A glycine in the short loop between two helices marks the middle of this binding site, where the lack of a side chain leaves the backbone exposed. Small hydrophobic residues follow it, and the surrounding helices present glutamates, lysines and arginines. The target is a helix-turn-helix domain protein from Caldicellulosiruptor, and the binder is an antibody Fv.

Target sequence: MNILEKLRRERNLSISKVSIKTGLNYNILWQVEKGYRKAYPRMMKALSEFYGVAVNEIFEDDGTPKVVNR

Starting Fv: VH: QVQLVQSGAELKKPGSSVKVSCKASGYTISSYFTNWVKQAPGQGLEWIGRIYGYYDTTHYNQDFKDKATLTVDKSTNTAYMELSSLRSEDTAVYYCARKKLTILKDWGQGTLVTVSS VL: DIQMTQSPSTLSASVGDRVTITCKASENIGSFLSWYQQKPGKAPKLLIYGASTLQTGVPSRFSGSGSGTDFTLTISSLQPDDFATYYCGQSYLIPETFGQGTKVEVK

In silico complex, binder last:
Amino acid sequence: MNILEKLRRERNLSISKVSIKTGLNYNILWQVEKGYRKAYPRMMKALSEFYGVAVNEIFEDDGTPKVVNR
Amino acid sequence: QVQLVQSGAELKKPGSSVKVSCKASGYTISSYFTNWVKQAPGQGLEWIGRIYGYYDTTHYNQDFKDKATLTVDKSTNTAYMELSSLRSEDTAVYYCARKKLTILKDWGQGTLVTVSS
Amino acid sequence: DIQMTQSPSTLSASVGDRVTITCKASENIGSFLSWYQQKPGKAPKLLIYGASTLQTGVPSRFSGSGSGTDFTLTISSLQPDDFATYYCGQSYLIPETFGQGTKVEVK
């Protein structure tokens, strides 16, 4: 599990709901959360602001979501 | 060692303003959200807002949007909260706190602001 | 805004007592609840986050439970250092909001 999935699930939100609230594209958001794509800078900013979490607590420098231990 | 050190107590007259500082050591203040909390005498805690210097992002409690202004000075590693048009009901202890992930983990010692005629 | 209601407002207890404090949210906040301890003249100190996760360095006599709207802080055997005011706080939505506090005082 990565930090994006953890933050979303903790708020009881679907990926669709996050897409609506942030204005981010659903397919890209899904791909980033599942690890098929790296987040681009504006997406990283939007998610940091939405969750209220520092961007370096969510993403590696290259836009890869950080893996969390359970 | 993470530490937040706030400026000293202030005695102010109604209608004036005050700027409370919150200096960080042990981390870069602009790299995390800094939250501000009010505690009036004998009262509980009230969230004022938060600031993230990395993106220059601020969010305010609607009750404070015309009262508080949050800023960060990256060069001095210091967050600021300015309270304007002070009234007696602004008398309180004001805290800054670092948000680590989703929790208010590290708190400053508080700054007493007293507004009296 | 999400209203947080604590009970009781004041609790008289003796060293060794089991202490239970409750916190109720006006809407479902999942597990986005923290418990803080505050002593007079000092900043709040984080005890528990995520409803049940003990902050590093906090004694194991403190525990938290609940999810959704109903949450509980328990002190299994009250110690002299535990006389303080306790607050719950939600971080689910902004504005973040806190319970009114529970003062645990000497019986």
């Amino acid at each position: 599990m990565n930090i994006l999935e953890k933050l979303r699930r903790e708020r009881n939100l679907s990926i669709s709901k996050v897409s609506i609230k942030t204005g981010l594209n659903y397919n890209i958001l899904w791909q980033v959360e599942k690890g098929y794509r790296k987040a681009y800078p504006r997406m990283m900013k939007a998610l940091s602001e939405f969750y209220g979490v520092a961007v370096n607590e969510i993403f590696e420098d290259d836009g890869t979501p950080k893996v969390v231990n359970r | 060692q993470v530490q937040l050190v706030q400026s000293g107590a202030e005695l102010k007259k109604p209608g004036s303003s005050v700027k409370v500082s919150c200096k960080a050591s042990g981390y870069t203040i602009s790299s995390y959200f800094t939250n501000w909390v009010k505690q009036a005498p004998g009262q509980g805690l009230e969230w004022i807002g938060r600031i993230y210097g990395y993106y220059d992002t601020t969010h305010y409690n609607q009750d404070f949007k015309d009262k508080a202004t949050l800023t960060v000075d990256k060069s001095t590693n210091t967050a600021y909260m300015e309270l304007s048009s002070l009234r007696s009901e602004d008398t309180a202890v004001y805290y800054c706190a670092r948000k680590k992930l989703t929790i208010l983990k590290d708190w400053g010692q508080g700054t007493l602001v007293t507004v009296s005629s | 805004d999400i209203q947080m209601t604590q009970s009781p407002s004041t609790l008289s207890a003796s060293v060794g007592d089991r202490v239970t404090i409750t916190c109720k949210a006006s809407e479902n906040i999942g597990s986005f609840l923290s418990w803080y301890q505050q002593k007079p003249g000092k900043a709040p100190k984080l005890l528990i986050y995520g409803a049940s996760t003990l902050q590093t360095g906090v004694p194991s006599r403190f525990s938290g439970s609940g999810s959704g709207t109903d949450f509980t802080l328990t002190i299994s055997s009250l110690q002299p250092d535990d006389f303080a005011t306790y607050y719950c706080g939600q971080s689910y939505l902004i504005p973040e909001t806190f319970g009114q506090g529970t003062k645990v005082e000497v019986k």

All structures here are computed, and each effect on binding is a prediction drawn from the modelled interface rather than a measurement. Numbering runs sequentially along each chain. Antibody residues are labelled heavy or light, and all others belong to the target.

At the start, heavy Phe33 covers the central Gly52 and its neighbour Val53. Heavy Tyr52, Tyr54 and Tyr55 gather around target Lys45, Ala54 and Val55, while heavy Tyr32, Lys100 and Leu101 meet target Glu57. Light Phe32 and Tyr92 face the helix bearing target Glu10 and Arg11. Each mutant is built on the best design so far, called the current lead.

## Mutant 1

Heavy Phe33Val + Leu101Phe is expected to reduce affinity sharply. In the starting Fv, these positions rest on Gly52, Val53 and Glu57. The mutant cannot be placed reliably on the target, so there are no new contacts to show which change is responsible.

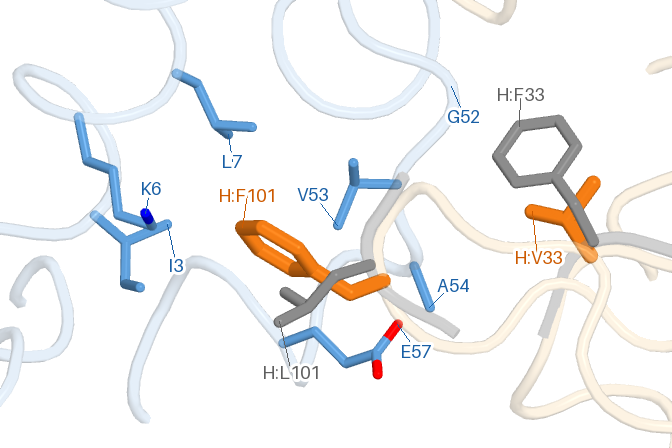
Heavy Phe33Val + Leu101Phe near target Gly52, Val53 and Glu57, with old side chains gray, new ones orange and target residues blue. Only one of the repeated predictions is pictured each time, with dashes for its possible hydrogen bonds; the text counts only contacts that most of the models share.

## Mutant 2

Light Phe32Val + Ser91Arg is expected to enhance affinity greatly, and becomes the current lead. Valine keeps the ring's contacts with Glu10 and Arg11, while arginine, like serine, only grazes Arg11. The gains lie elsewhere: light Ser31 hydrogen-bonds to the Glu10 backbone, and heavy Lys99 settles against Gly52. A smaller residue at light 32 may let the loop approach more closely, although the two changes are not separated.

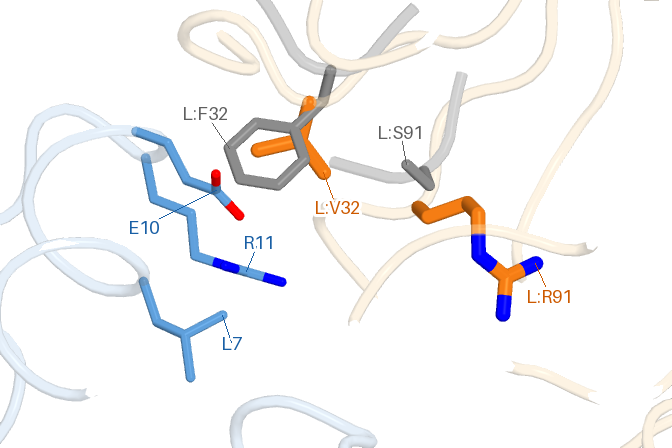
Light Phe32Val + Ser91Arg beside target Leu7, Glu10 and Arg11.

## Mutant 3

With heavy Tyr55Asp + Lys99Val + Thr102Arg + light Ser31Tyr, predicted affinity is about unchanged, and the current lead stays. The new arginine lies against Leu7 and forms a salt bridge with Glu10, though it also nears the positive Lys6. Meanwhile, heavy 55 gives up its packing on Lys45 and Val55, and heavy 99 its hydrogen bond to Gly52. Gains and losses may cancel.

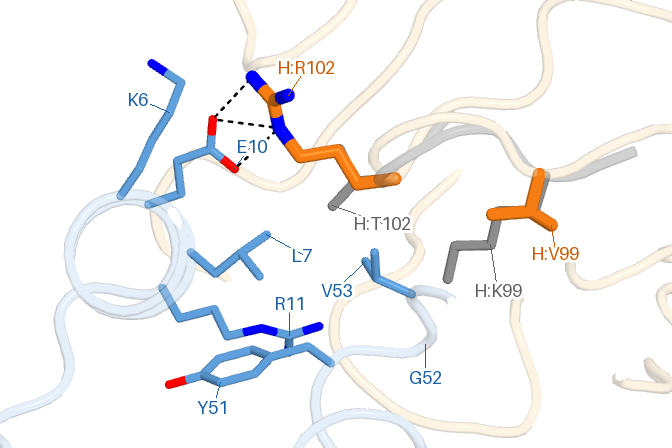
Heavy Thr102Arg + Lys99Val with target Lys6, Leu7, Glu10 and Gly52.

## Mutant 4

Heavy Ser31His + Tyr55Gln is expected to reduce affinity considerably. Heavy 31 is peripheral with either side chain. Glutamine at heavy 55 still reaches Lys45, but both it and heavy Tyr54 are now off Val55. Uncovering this hydrophobic side chain is a plausible cause, here without any compensating contact.

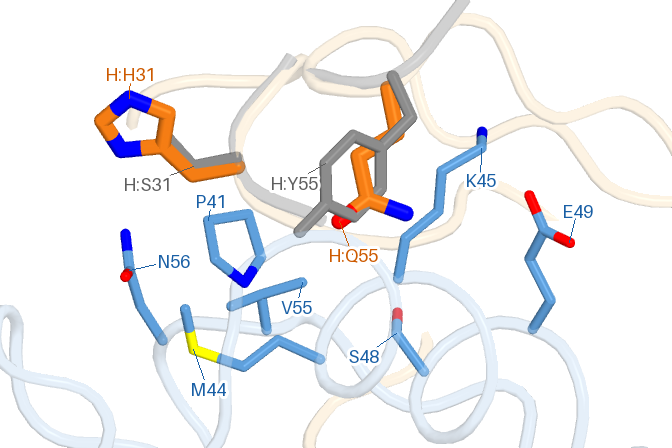
Heavy Tyr55Gln + Ser31His near target Lys45, Val55 and Asn56.

## Mutant 5

Together, heavy Lys100Arg + Leu101Gly + Thr102Ser are expected to reduce affinity. Arginine only brushes Glu57, as lysine does. Glycine retains the backbone hydrogen bond to Glu57 but lacks leucine's packing, while serine adds hydrogen bonds to Glu10 and Arg11. This mixed exchange does not clearly explain the decline.

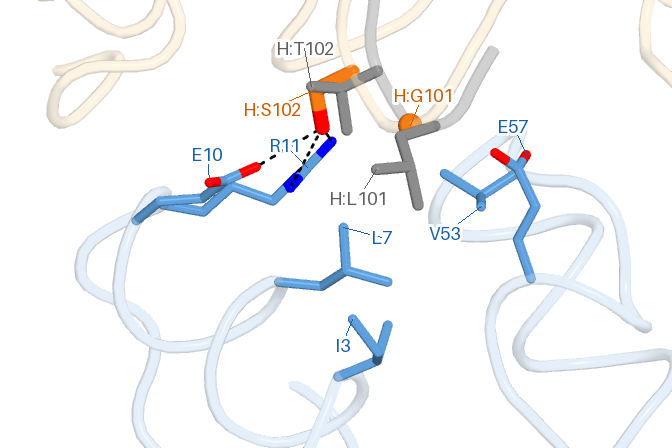
Heavy Leu101Gly + Thr102Ser with target Glu10, Arg11 and Glu57.

## Mutant 6

For heavy Tyr52Ser + Leu101His, the prediction is a large reduction in affinity. Histidine preserves leucine's contacts with Glu57. Serine, however, is too short to replace a tyrosine that both lies on Ala54 and hydrogen-bonds to the Val55 backbone. That loss is the likelier explanation, though neither change is tested alone.

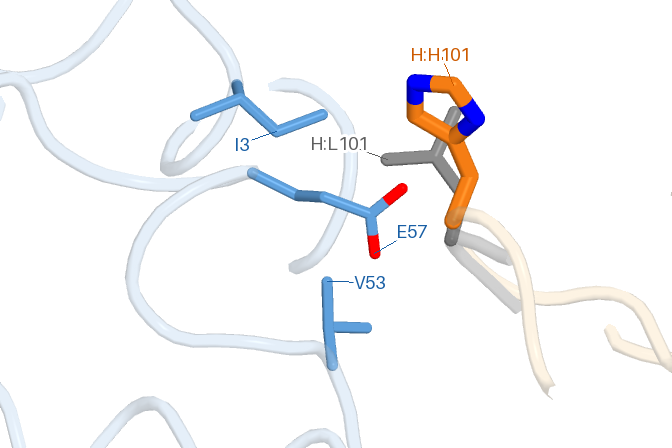
Heavy Leu101His beside target Ile3, Val53 and Glu57.

## Mutant 7

Heavy Thr102Tyr + light Arg91Asn is expected to enhance affinity, and both changes are carried forward. Where threonine only skims the helix, tyrosine lies against Leu7 and Glu10 and hydrogen-bonds to the latter. A ring tipped with a hydroxyl plausibly suits this partly hydrophobic, partly charged patch. Light 91 remains marginal, and heavy Lys99 loses its packing against Gly52.

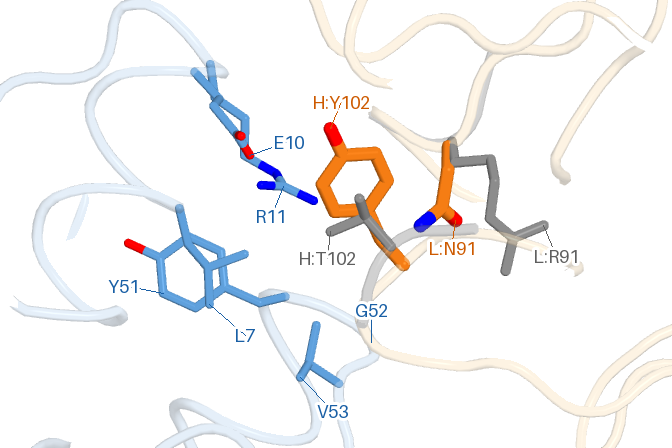
Heavy Thr102Tyr + light Arg91Asn near target Leu7, Glu10 and Arg11.

## Mutant 8

Heavy Tyr32Arg + Tyr54Asp + Leu101Glu + light Tyr92Leu is expected to reduce affinity greatly. Two salt bridges appear, from heavy Arg32 to target Glu57 and from heavy Glu101 to target Lys6, and light 92 still contacts Arg11. However, heavy 54 leaves Val55 and heavy 101 leaves Ile3. Charged groups must shed water to pair, so the new bridges may not repay the lost hydrophobic contact.

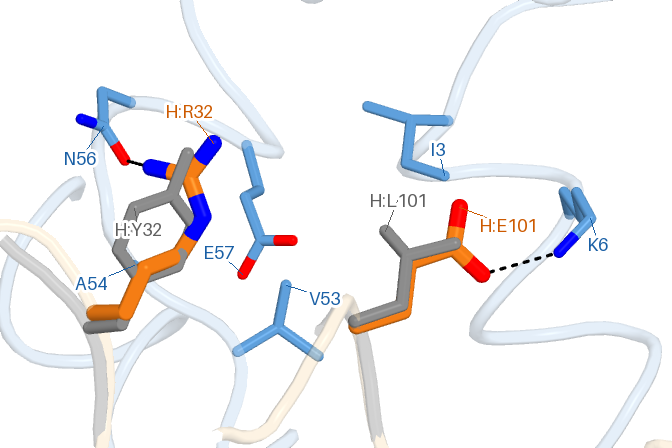
Heavy Leu101Glu + Tyr32Arg with target Ile3, Lys6, Asn56 and Glu57.

## Mutant 9

Combining heavy Leu101Gly + Tyr102Ser + light Ser31Arg + Asn91Thr is expected to enhance affinity, making this the current lead. Serine trades tyrosine's packing for hydrogen bonds to both Glu10 and Arg11. Heavy Gly101 and light Arg31 keep their backbone bonds to the target, and light 91 still only grazes Arg11. Heavy Lys99 returns to Gly52 and bonds to the backbone of Tyr51.

The same glycine and serine appear in mutant 5, with the opposite outcome. Their value may therefore depend on the residues around them.

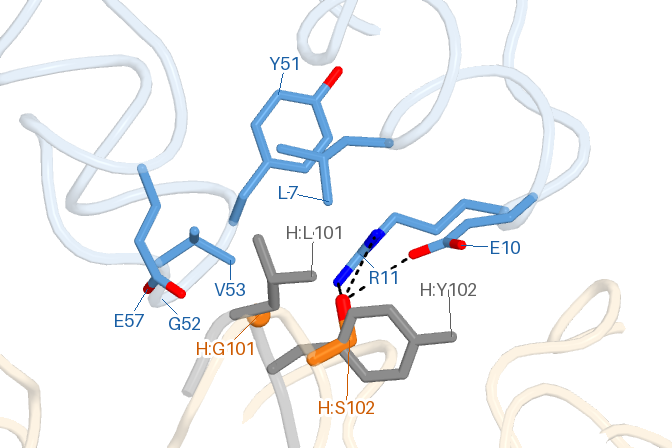
Heavy Tyr102Ser + Leu101Gly among target Glu10, Arg11, Gly52 and Glu57.

## Mutant 10

Heavy Lys100Arg + light Ile94Leu + Glu96Leu is expected to enhance affinity, and all three changes join the current lead. Arginine forms a salt bridge with Glu57, which lysine scarcely reaches. Neither light position holds a steady contact before or after, yet heavy Arg50 gains a salt bridge with Glu49, heavy Phe33 extends onto Glu49 as heavy His59 leaves it, and heavy Tyr32 reaches Ala54. The light changes might act indirectly, by altering how the heavy loops sit.

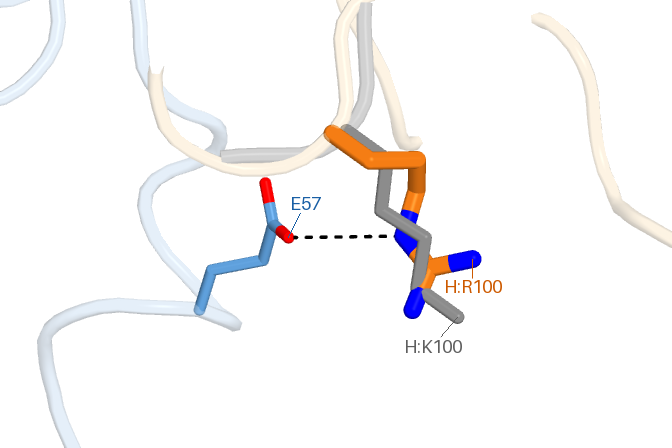
Heavy Lys100Arg beside target Glu57.

## Mutant 11

Heavy Tyr55Gln + Ser102Ala + light Arg31Met + Val32Gln brings a steep fall in predicted affinity. These changes disturb both ends of the site, where the current lead contacts Lys45 and Val55 on one side and Glu10 and Arg11 on the other. No dependable bound arrangement emerges, so the cause cannot be narrowed down.

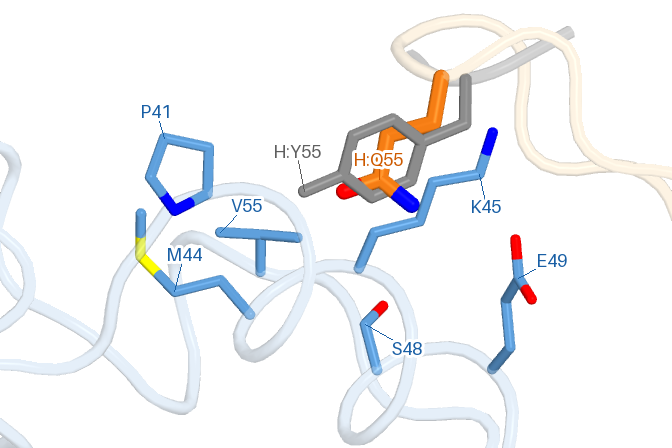
Heavy Tyr55Gln near target Lys45 and Val55.

## Mutant 12

The pair heavy Ser102Ala + light Gly30Ser is expected to reduce affinity. Alanine has no hydroxyl, so the hydrogen bonds from heavy 102 to Glu10 and Arg11 vanish. Light Ser30 bonds to the Glu10 backbone and touches Arg11, but light Arg31 and light Val32 lose their hold on Glu10. The new contact seems to displace existing ones.

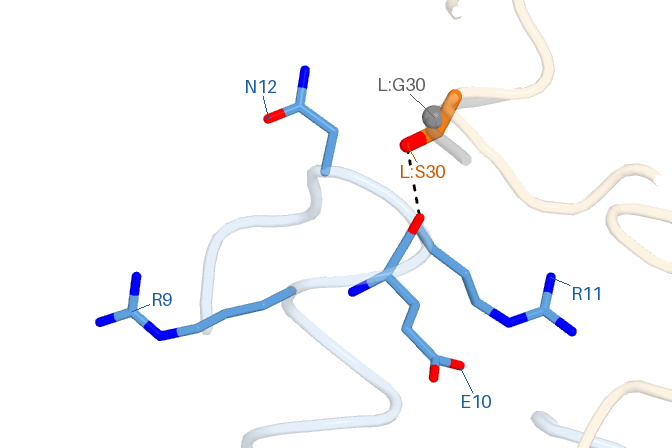
Light Gly30Ser alongside target Glu10, Arg11 and Asn12.

## Mutant 13

Heavy Arg100Lys + light Arg31Thr is expected to leave affinity much the same, and is not adopted. The salt bridge to Glu57 disappears, suggesting that it is dispensable. Threonine keeps the backbone-to-backbone bond with Glu10 and replaces arginine's packing with another hydrogen bond. Serine and tyrosine at light 31 also support that backbone bond, which evidently tolerates varied side chains.

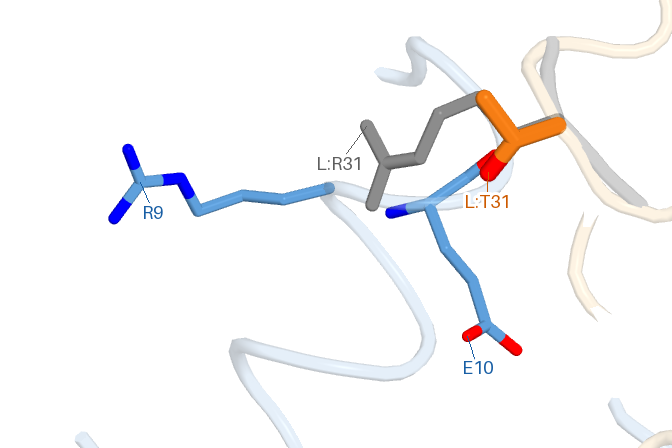
Light Arg31Thr beside target Arg9 and Glu10.

## Mutant 14

With heavy Phe33Val + Tyr52Trp, affinity is expected to drop sharply. Phenylalanine spans Glu49, Gly52, Val53 and Ala54, whereas valine reaches only Ala54. Tryptophan lies over Ser48, Glu49 and Gly52, without tyrosine's bond to the Val55 backbone, and heavy Arg50 loses Glu49. The centre of the site appears to need rings of a particular size and placement.

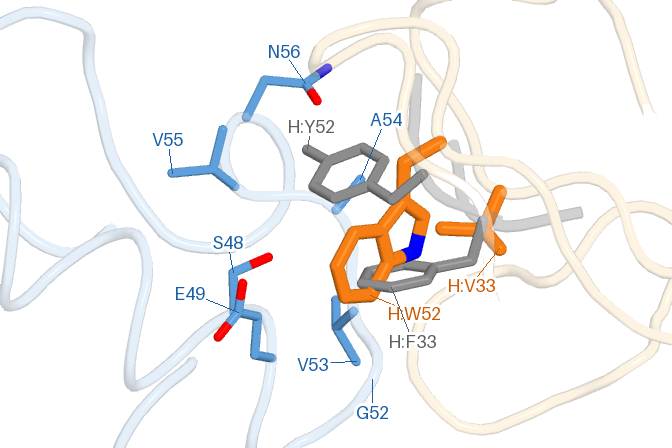
Heavy Tyr52Trp + Phe33Val around target Glu49, Gly52, Ala54 and Val55.

## Mutant 15

Heavy Tyr32Leu + Ser102Thr + light Asn28Tyr + Val32Lys is expected to reduce affinity substantially. The lysine pairs with Glu10 but gives up Arg11, and the new tyrosine meets Asn12. In the heavy chain, leucine misses Ala54, threonine lacks serine's hydrogen bonds, and heavy Phe33 and heavy Arg50 lose Glu49. As in mutant 8, a new salt bridge apparently cannot offset wider losses.

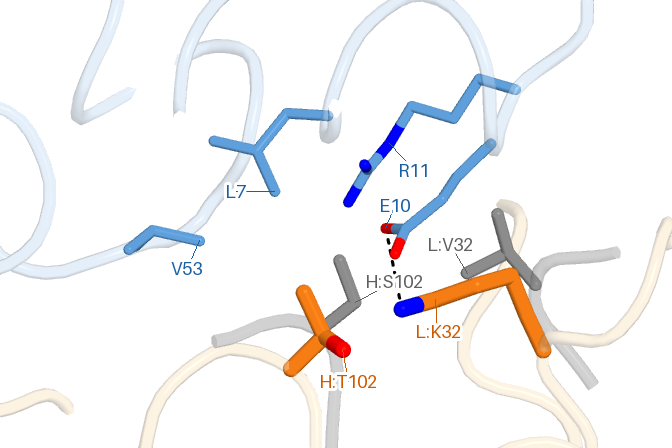
Heavy Ser102Thr + light Val32Lys with target Leu7, Glu10 and Arg11.

## Mutant 16

Heavy Ser31Ala + Tyr32Trp has little predicted effect on affinity, so the current lead stands. Heavy 31 remains peripheral, and tryptophan covers Ala54 and Glu57 as tyrosine does, suggesting that either ring serves. Heavy Arg100 loses its salt bridge, again without an evident net cost.

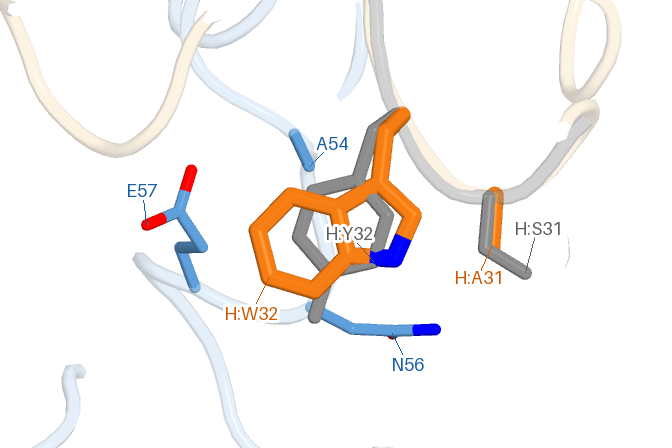
Heavy Tyr32Trp + Ser31Ala near target Ala54, Asn56 and Glu57.

## Mutant 17

Heavy Tyr55Asp + Ser102Ala is expected to reduce affinity severely. Aspartate forms a salt bridge with Lys45 but leaves Val55, while alanine drops the hydrogen bonds to Glu10 and Arg11. Other contacts with Glu49 and Ala54 also go. Mutant 3 tolerates the same aspartate, perhaps because heavy 102 gains contacts there instead of losing them.

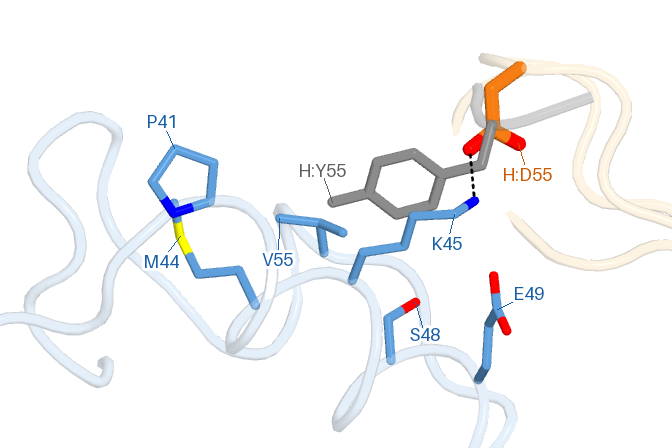
Heavy Tyr55Asp beside target Lys45, Glu49 and Val55.

## Mutant 18

Introducing heavy Lys99Met + Arg100Lys is expected to reduce affinity. Methionine removes a positive charge near Arg11, but cannot donate lysine's hydrogen bonds to the backbone of Tyr51 and Gly52. The salt bridges to Glu49 and Glu57 are also lost, and heavy Phe33 covers less of the target. Since mutant 13 tolerates heavy Arg100Lys, methionine is the more probable cause.

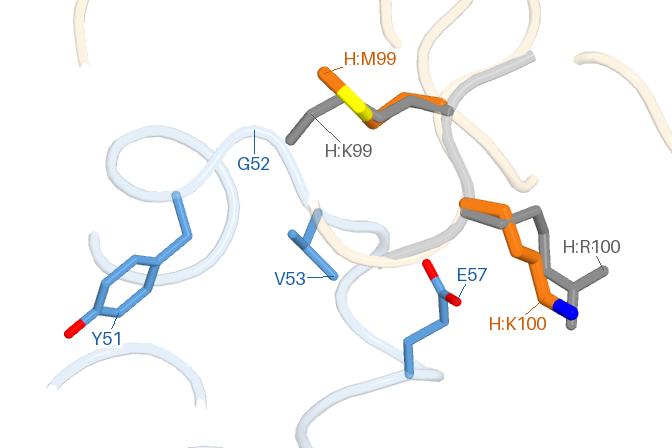
Heavy Lys99Met + Arg100Lys with target Tyr51, Gly52 and Glu57.

## What the target asks of a binder

The best design is mutant 10, predicted to bind far better than the starting Fv. It carries heavy Lys100Arg + Leu101Gly + Thr102Ser and light Ser31Arg + Phe32Val + Ser91Thr + Ile94Leu + Glu96Leu.

Final Fv: VH: QVQLVQSGAELKKPGSSVKVSCKASGYTISSYFTNWVKQAPGQGLEWIGRIYGYYDTTHYNQDFKDKATLTVDKSTNTAYMELSSLRSEDTAVYYCARKRGSILKDWGQGTLVTVSS VL: DIQMTQSPSTLSASVGDRVTITCKASENIGRVLSWYQQKPGKAPKLLIYGASTLQTGVPSRFSGSGSGTDFTLTISSLQPDDFATYYCGQTYLLPLTFGQGTKVEVK

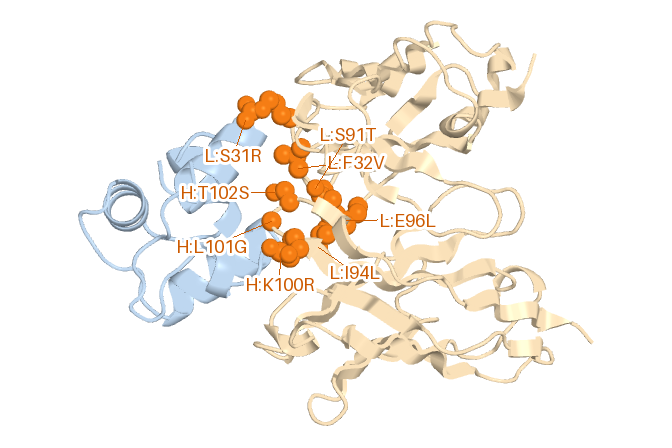
The final complex, with the target pale blue, the binder pale orange and side chains that differ from the start as orange spheres.

Because every mutant combines changes, preferences at single positions remain inferences. The predictions favor aromatic cover from Gly52 to Val55: phenylalanine at heavy 33, tyrosines at heavy 52, 54 and 55, and tyrosine or tryptophan at heavy 32. They also favor heavy Lys99 donating hydrogen bonds to the exposed target backbone, and heavy Arg50 pairing with Glu49.

At Glu10 and Arg11, the favored arrangement is a compact valine at light 32, a backbone bond from light 31, and a serine hydroxyl at heavy 102 next to heavy Gly101. The side chain at light 31 can vary, and heavy 100 appears to accept arginine or lysine.

The predictions argue against shrinking the central rings, removing the hydrogen-bonding groups at heavy 99 and 102 without compensation, and trading hydrophobic packing for salt bridges at the rim.